Recognition of a DUF3168 domain by a nanobody

A surface that mixes greasy side chains with polar groups poses a double problem: a partner must cover the former while replacing the hydrogen bonds that the latter made with water. The DUF3168 domain-containing protein from Bacilli presented such a surface, built from helices, strand and loops. Every structure and binding outcome described here was computed, not measured.

Target sequence: MDILDMIYNALIADDYINTQASGRIKFYQYPETGDMTGPYIVIDPIDSPTPANFADDTWIKIDYFLQIDVWSNDRKLSEQLADKVRDVMWHQFGFKQTSGPKEYDNGVFRDARRYRGSLYREDFINL

Starting nanobody: EVQLVESGGGVVQPGGSLRLSCVASRINFRFFNMAWYRQTPGNQRDWLATIFVGDPDDYADSVKGRFTVSRDNAKNTVYLQMNSLRPEDTALYYCRDINTNYWGQGTLVTVSS

Predicted structure:
């Protein structure tokens, strides 16, 4: 299971996130034809995953850098949902928020937080 | 697919202790962060603690000083040691890792006289 699927599953497993954004969590971009009747979330890898710990052939990690946007027409909902996303990212993956600009455009609030962390390579740990 | 099975729940008096277990199958257990959650009827699941690989463990404020997480990699098991239990700790308790895509049955802890 790749990192995007793992993050998706962790987000929908959270009762609050699932209640608020069920069926509105997408990868890379939210489609123009997508459901926007409630808040929606976009998971976007910023960089390709990079190898870490190259000097230790027994221990291979991958560094991740991702953005997770929360979009809503309700300012407080966008913040609350983004806070819950941050908590899931920390509690499940140990990924830390590195930045989190907030934007407003044409009636829609965007909370655009970035996350960094490392996980062991799946082909190493699942063999 | 990763399978996680919680156990060790039961009935205990206020001030008592319990140790919960979570057994993982078919994973390289030692490479995964493991977390504990709990849920009371009609409420959202609350995060309690995470055992990180390579970082200090972290706890929710509501359980710091009373609950301790640990792991035994040889047995593919995480533990939640619960001390000084209170009636408000009554809940279903769950464990998770990063590969879990569902909630299991959990293990029920009831704190009452």
């Amino acid at each position: 299971m790749d990192i995007l699927d793992m993050i998706y599953n962790a987000l929908i497993a959270d009762d609050y996130i699932n209640t608020q954004a069920s069926g509105r969590i997408k990868f890379y971009q939210y489609p123009e034809t997508g459901d926007m009747t409630g808040p929606y979330i976009v998971i976007d890898p910023i960089d390709s995953p990079t190898p870490a710990n190259f000097a230790d052939d027994t221990w291979i990690k991958i560094d991740y850098f991702l953005q997770i946007d929360v979009w809503s027409n309700d300012r407080k909902l966008s913040e609350q949902l983004a806070d819950k996303v941050r908590d899931v990212m920390w509690h499940q993956f140990g990924f830390k928020q590195t930045s989190g600009p907030k934007e407003y455009d044409n009636g829609v609030f965007r909370d655009a937080r970035r996350y960094r962390g490392s996980l062991y390579r799946e082909d190493f740990i699942n063999l | 697919e990763v399978q996680l099975v919680e156990s060790g729940g039961g009935v205990v008096q206020p001030g008592g202790s319990l140790r919960l277990s979570c057994v993982a199958s078919r994973i390289n257990f030692r490479f995964f962060n493991m977390a504990w959650y709990r849920q009371t009827p009609g409420n959202q699941r609350d995060w309690l603690a995470t055992i990180f690989v390579g970082d200090p463990d972290d706890y929710a404020d509501s359980v710091k000083g009373r609950f301790t997480v640990s792991r035994d990699n040889a047995k593919n098991t995480v533990y939640l040691q619960m001390n000084s239990l209170r009636p408000e700790d009554t809940a279903l308790y769950y464990c998770r890792d990063i590969n879990t895509n569902y909630w299991g049955q959990g293990t029920l802890v009831t704190v009452s006289s």

Numbering is sequential along each chain, with no antibody scheme applied. Each step modified the template, meaning the best design so far. Substituted residues always belong to the nanobody, and the partners they touched to the target.

1. R96P/D97T altered CDR3, where Arg96 grazed Asn9, Ala10, Ala13 and Gln92, and Asp97 grazed Gln92. Predicted binding fell sharply relative to the template. No reliable pose emerged; proline, which restricts the backbone and lacks an amide hydrogen, may have distorted the base of the loop.

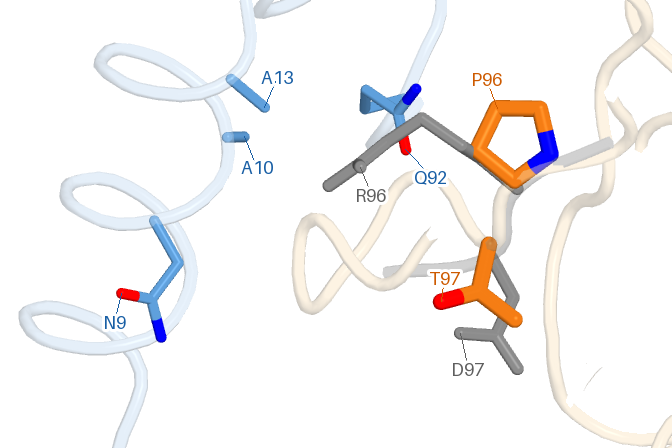
R96P/D97T on the template's pose near Asn9, Ala13 and Gln92, with old side chains gray, new ones orange and target residues blue. Throughout, dashed lines are the polar contacts of just the one model drawn; a bond that most other predictions lack is treated as absent in the text.

2. R30N/N33R changed CDR1, where Arg30 had no steady partner and Asn33 brushed Gln92, Phe93 and Gly94. The prediction placed the variant far below the template. Its placement was uncertain, though a long arginine at 33 might have crowded the interface.

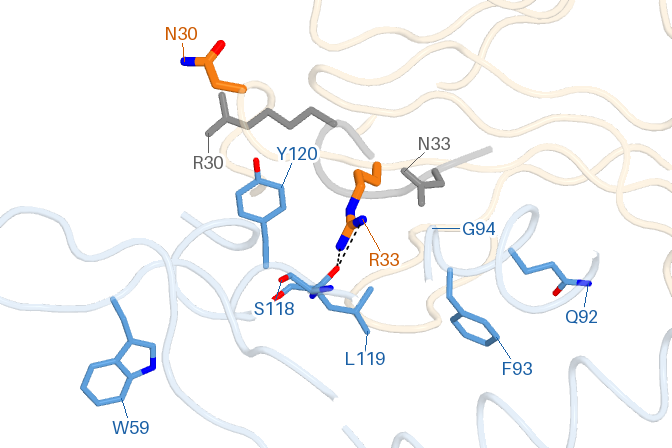
R30N/N33R near target Gln92, Phe93 and Gly94.

3. F31Y/A35L/R96P replaced Phe31, which lay against Trp59, Tyr120 and Ile125, along with Ala35, marginally touching His91 and Gln92, and Arg96. Binding was expected to be weaker. Without a trustworthy pose, the added hydroxyl, the bulkier leucine and the proline all remained suspects.

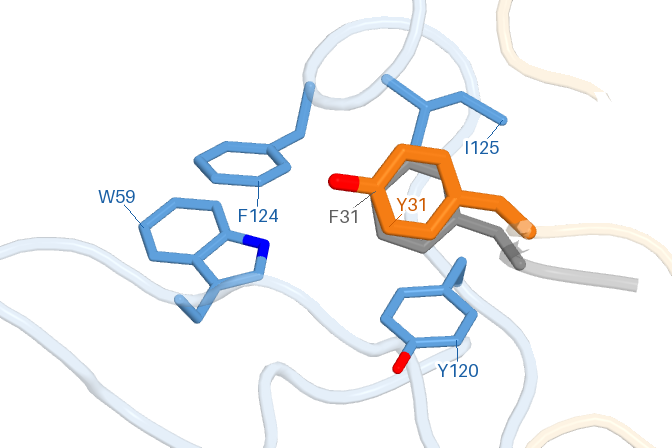
F31Y beside target Trp59, Tyr120 and Ile125.

4. R30K/V53N exchanged the unengaged Arg30 and CDR2's Val53, which rested on Tyr120. The variant was greatly impaired in predicted binding. It had no dependable pose, but a polar amide plausibly made a poor cover for the tyrosine ring.

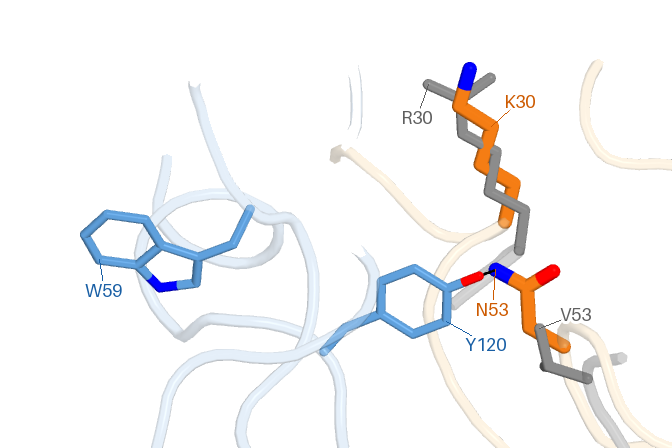
R30K/V53N with target Trp59 and Tyr120.

5. I98M/N99T altered CDR3, where Ile98 nestled against Met6, Gln92, Phe93 and Leu119, and Asn99 skimmed Met6. Binding was expected to decrease steeply. The geometry was unresolved; a longer, flexible methionine may have fitted this patch badly.

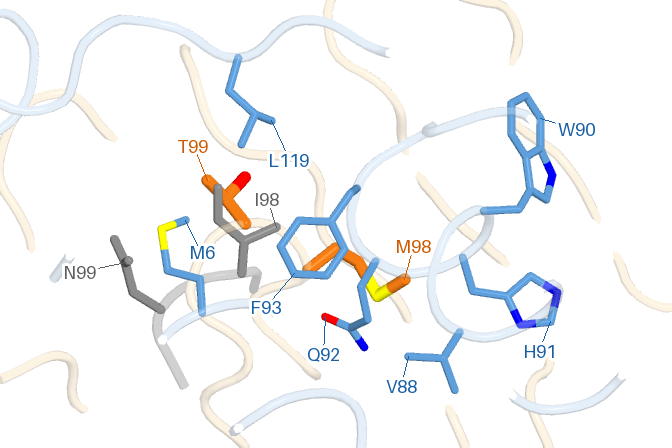
I98M/N99T on the template's pose near target Met6, Gln92 and Phe93.

6. R30V/F32I/R96N replaced Arg30, Arg96 and Phe32, whose ring met Ile125. The model ranked the variant below the template. No firm pose explained why, although Arg96 had again been removed.

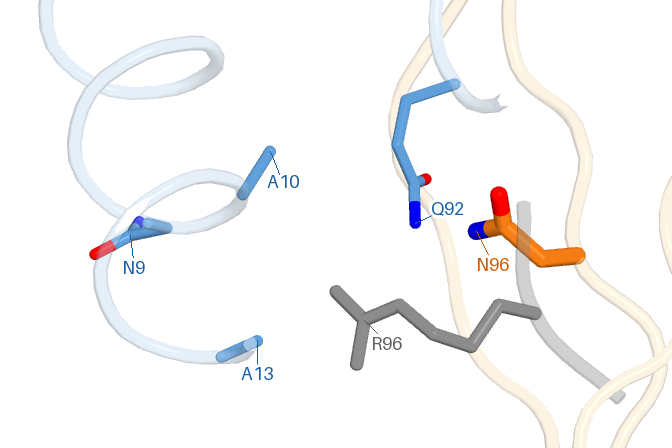
R96N near target Asn9, Ala13 and Gln92.

7. D58V/R96S removed CDR2's Asp58, hydrogen-bonded to Trp90, and the lightly engaged Arg96. Predicted binding became much weaker. The pose was doubtful, but valine's side chain cannot accept a hydrogen bond, which may have contributed.

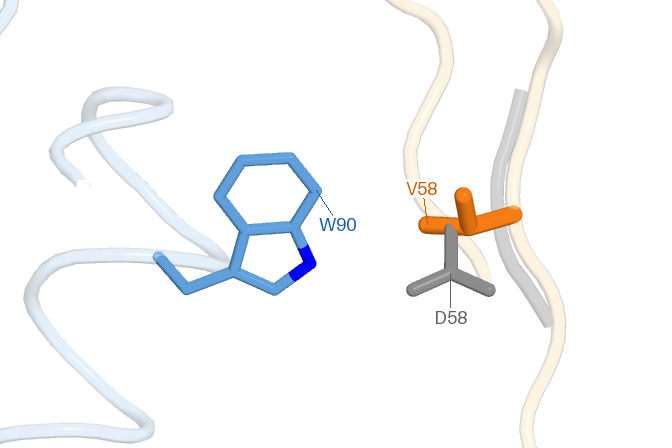
D58V on the template's pose beside target Trp90.

8. F31V/N33A/N99M shrank Phe31, the partner of Trp59, Tyr120 and Ile125, and replaced the glancing Asn33 and Asn99. The variant was modelled as severely impaired. No convincing complex formed; lost aromatic surface and lost amides were both possible causes.

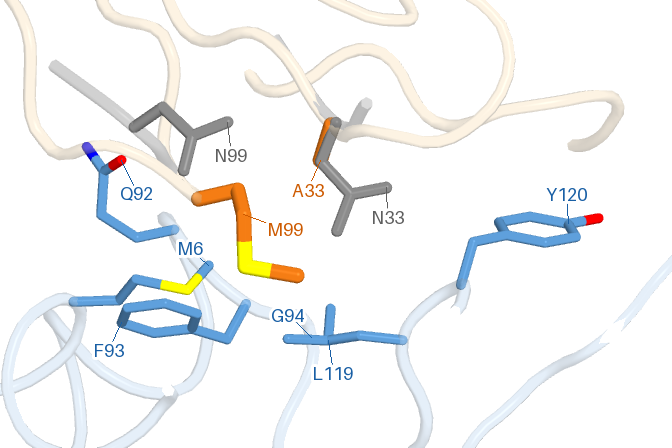
N33A/N99M on the template's pose near target Met6, Gln92 and Phe93.

9. F52G/I98L deleted the CDR2 ring that covered Trp90 and Gly94, and reshaped Ile98 beside Met6 and Phe93. Expected binding dropped far below the template's. The pose was unreliable, and glycine at 52 could have left a gap.

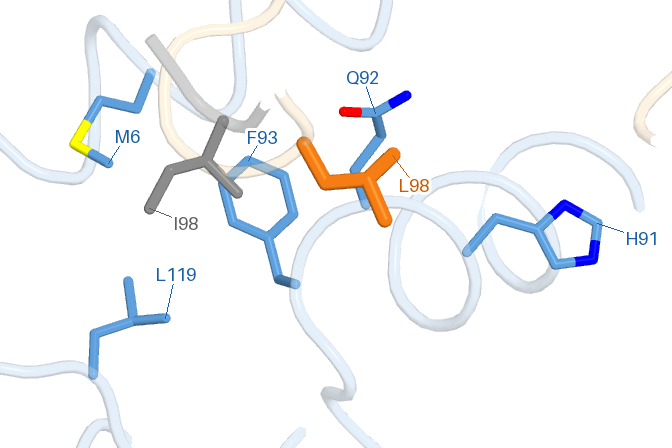
I98L on the template's pose near target Met6, Phe93 and Leu119.

10. R30F/F32N replaced the partnerless Arg30 and took Phe32 off Ile125. The prediction placed the variant far above the template, which it replaced. Neither new residue held a steady contact. Elsewhere, the nanobody's Phe52 left Trp90 for Gln92 and Phe93, and Asp58 bonded to His91, while Gln44 lost Tyr16 and Arg45 its salt bridge to Asp15. The nanobody may have settled differently, but direct contacts did not explain the gain.

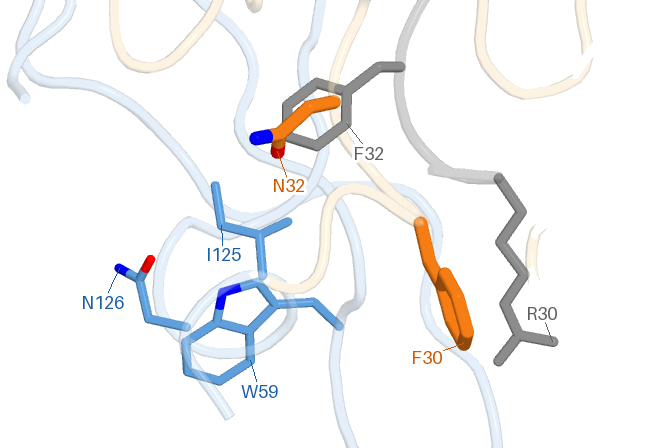
R30F/F32N near target Trp59, Ile125 and Asn126.

11. N33S/V53A/D58E changed Asn33, now hydrogen-bonded to the Gln92 backbone, Val53 on Tyr120, and Asp58, bonded to His91. Binding was predicted to be much weaker. No credible pose resulted; even conservative changes in length may have left these groups out of register with their partners.

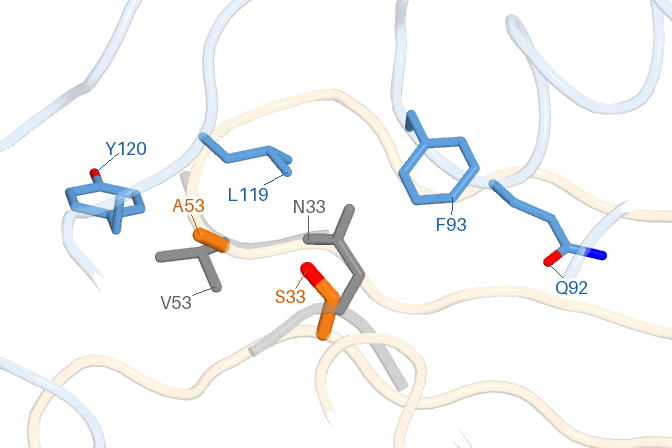
N33S/V53A on the template's pose near target Gln92 and Tyr120.

12. N28D/F31Y/N32F altered CDR1, where Asn28 grazed Ile125, Phe31 contacted Tyr120, Phe124 and Ile125, and Asn32 had no regular partner. The variant was strongly impaired in modelled binding. Its pose was uncertain, but it both partly reversed step 10 and again brought a hydroxyl to a nonpolar patch.

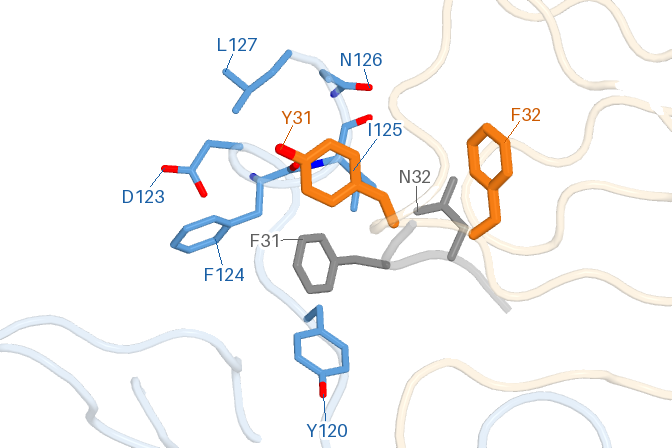
F31Y/N32F on the template's pose near target Tyr120, Phe124 and Ile125.

13. G54D/T100I replaced CDR2's Gly54, which lacked a steady contact, and CDR3's Thr100, which brushed Met1. Predicted binding decreased greatly. With no secure pose, contacts offered no explanation, though the loop may have needed glycine's flexibility.

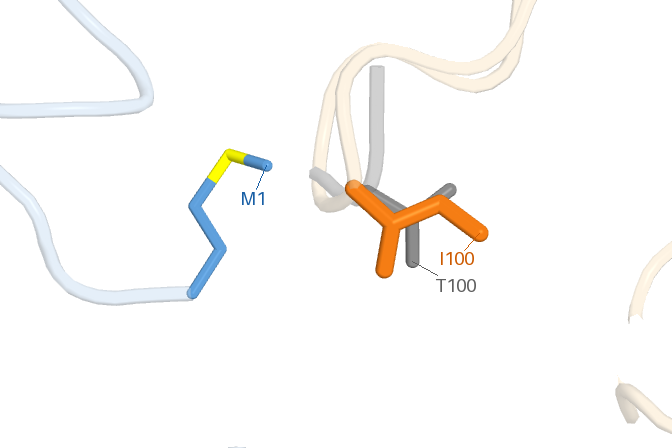
T100I on the template's pose near target Met1.

14. N28P/N32L/R96N changed Asn28 at the edge of Ile125, the unengaged Asn32, and Arg96, now hydrogen-bonded to Gln92. The computed ranking fell far below the template's. The complex was ill defined; a shorter residue at 96 may have failed to reach the target.

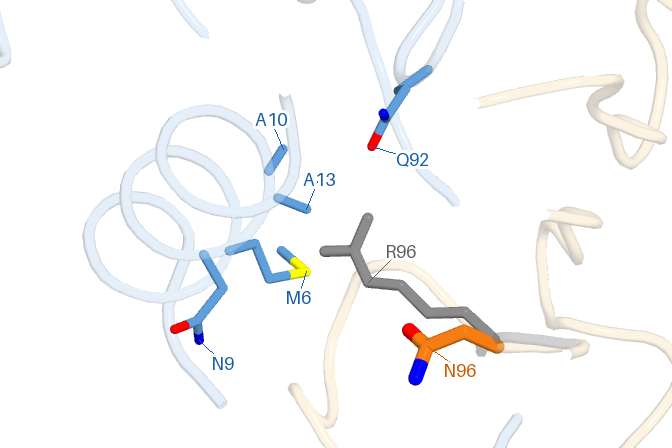
R96N on the template's pose near target Ala13 and Gln92.

15. F52D/D58T/T100S replaced Phe52, which spanned His91 to Gly94, Asp58 on His91, and Thr100 near Met1. Binding was expected to weaken drastically. No pose could be trusted, but two short polar residues probably served this stretch poorly.

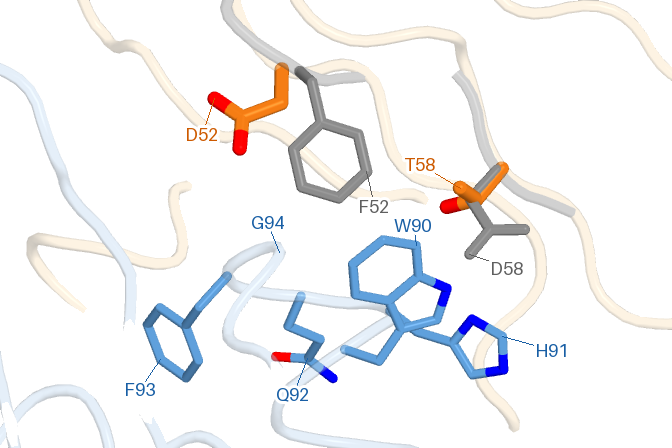
F52D/D58T on the template's pose beside target Trp90 to Gly94.

16. F52R/D55Q/I98A changed the same Phe52, the partnerless Asp55 in CDR2, and Ile98, which lay on Gln92 and Phe93. The variant was improved in predicted binding and became the template. Arg52 lay along Trp90, Gln92 and Gly94 and bonded to the Trp90 backbone, Gln55 bonded to the Phe93 backbone, and Ala98 just reached Met6. The nanobody's Arg96 settled on Ala13, while it and Tyr37 lost their bonds to Gln92. Long hydrogen-bond donors plausibly suited the exposed backbone, although no substitution was tested alone.

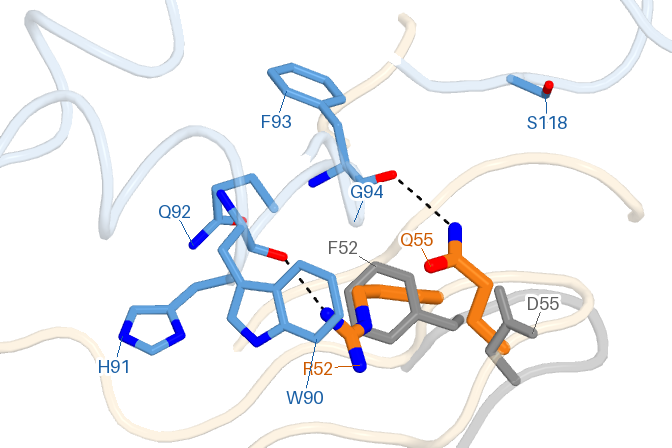
F52R/D55Q beside target Trp90, Phe93 and Gly94.

17. M34I/N99H/T100I replaced Met34, which had no steady target contact, Asn99 on Met6, and Thr100 near Met1. Expected binding increased, and all three were carried forward. His99 rested against Met1 and Met6 and hydrogen-bonded to Glu122; Ile100 grazed Asn9, and Ile34 stayed unengaged. At His91, the nanobody's Trp47 and Thr50 gained hydrogen bonds as Asp58 lost one. Histidine's polar ring offered a likely, though unisolated, explanation. T100I had also appeared in step 13, so it did not decide the outcome alone.

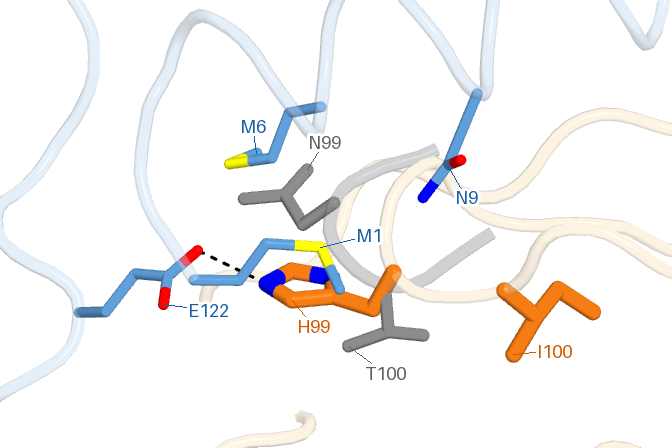
N99H/T100I near target Met1, Met6, Asn9 and Glu122, with the old binder laid onto the new pose.

18. V53P/I100V changed Val53 on Tyr120 and Ile100 at the fringe of Asn9. The prediction placed the variant about level with the template, which was retained. Pro53 and Val100 kept those contacts, suggesting that similar nonpolar shapes sufficed. The nanobody's Asp58 regained its bond to His91, while Trp47 and the Asn33 backbone lost bonds to His91 and Gln92, respectively.

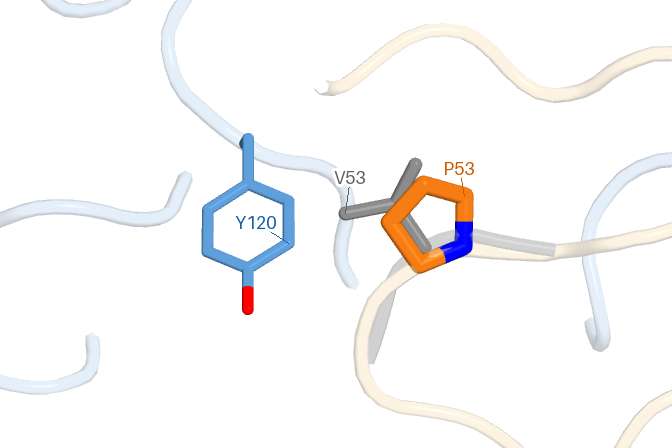
V53P against target Tyr120.

The best design came from step 17 and carried R30F/F32N/M34I/F52R/D55Q/I98A/N99H/T100I. Its predicted binding far exceeded that of the starting nanobody, and its interface was modelled with confidence.

Final nanobody: EVQLVESGGGVVQPGGSLRLSCVASRINFFFNNIAWYRQTPGNQRDWLATIRVGQPDDYADSVKGRFTVSRDNAKNTVYLQMNSLRPEDTALYYCRDAHINYWGQGTLVTVSS

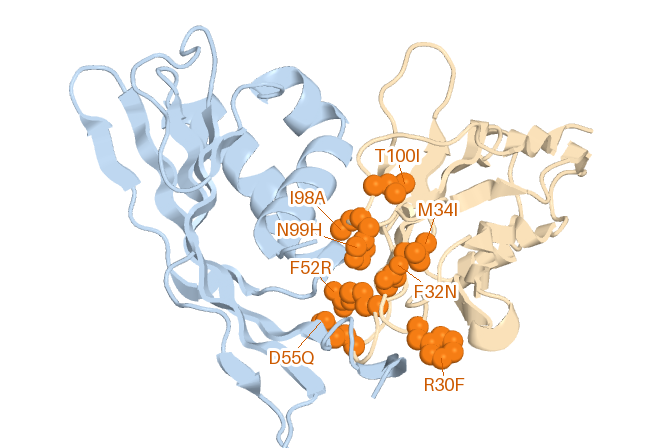
The final complex, with the target pale blue, the nanobody pale orange and side chains that differ from the start as orange spheres.

Because substitutions always came in groups, the preferences of this target remained inferences. Along its Trp90 to Gly94 stretch, the predictions favored hydrogen-bonding partners: the nanobody's Asn33, Trp47, Thr50 and Asp58, with long donors at 52 and 55 reaching the backbone. The target's Tyr120 and Ile125 suited nonpolar cover, from Phe31, a valine or proline at 53, and Phe30, which met Ile125 in the final model.

Near the target's Met1, Met6 and Glu122, the predictions favored a small residue at nanobody position 98 beside a histidine at 99. Its Ala13 and Asp15 were held by the nanobody's Tyr37, Gln44, Arg45, Arg96 and Trp103, with the Arg45 salt bridge present again in the final model.

The predictions argued against replacing the nanobody's Phe31, Asn33, Asp58 or Arg96, since every variant that did so fared worse. They also disfavored combinations with a large hydrophobe at 32, glycine or aspartate at 52, asparagine or alanine at 53, or aspartate at 54.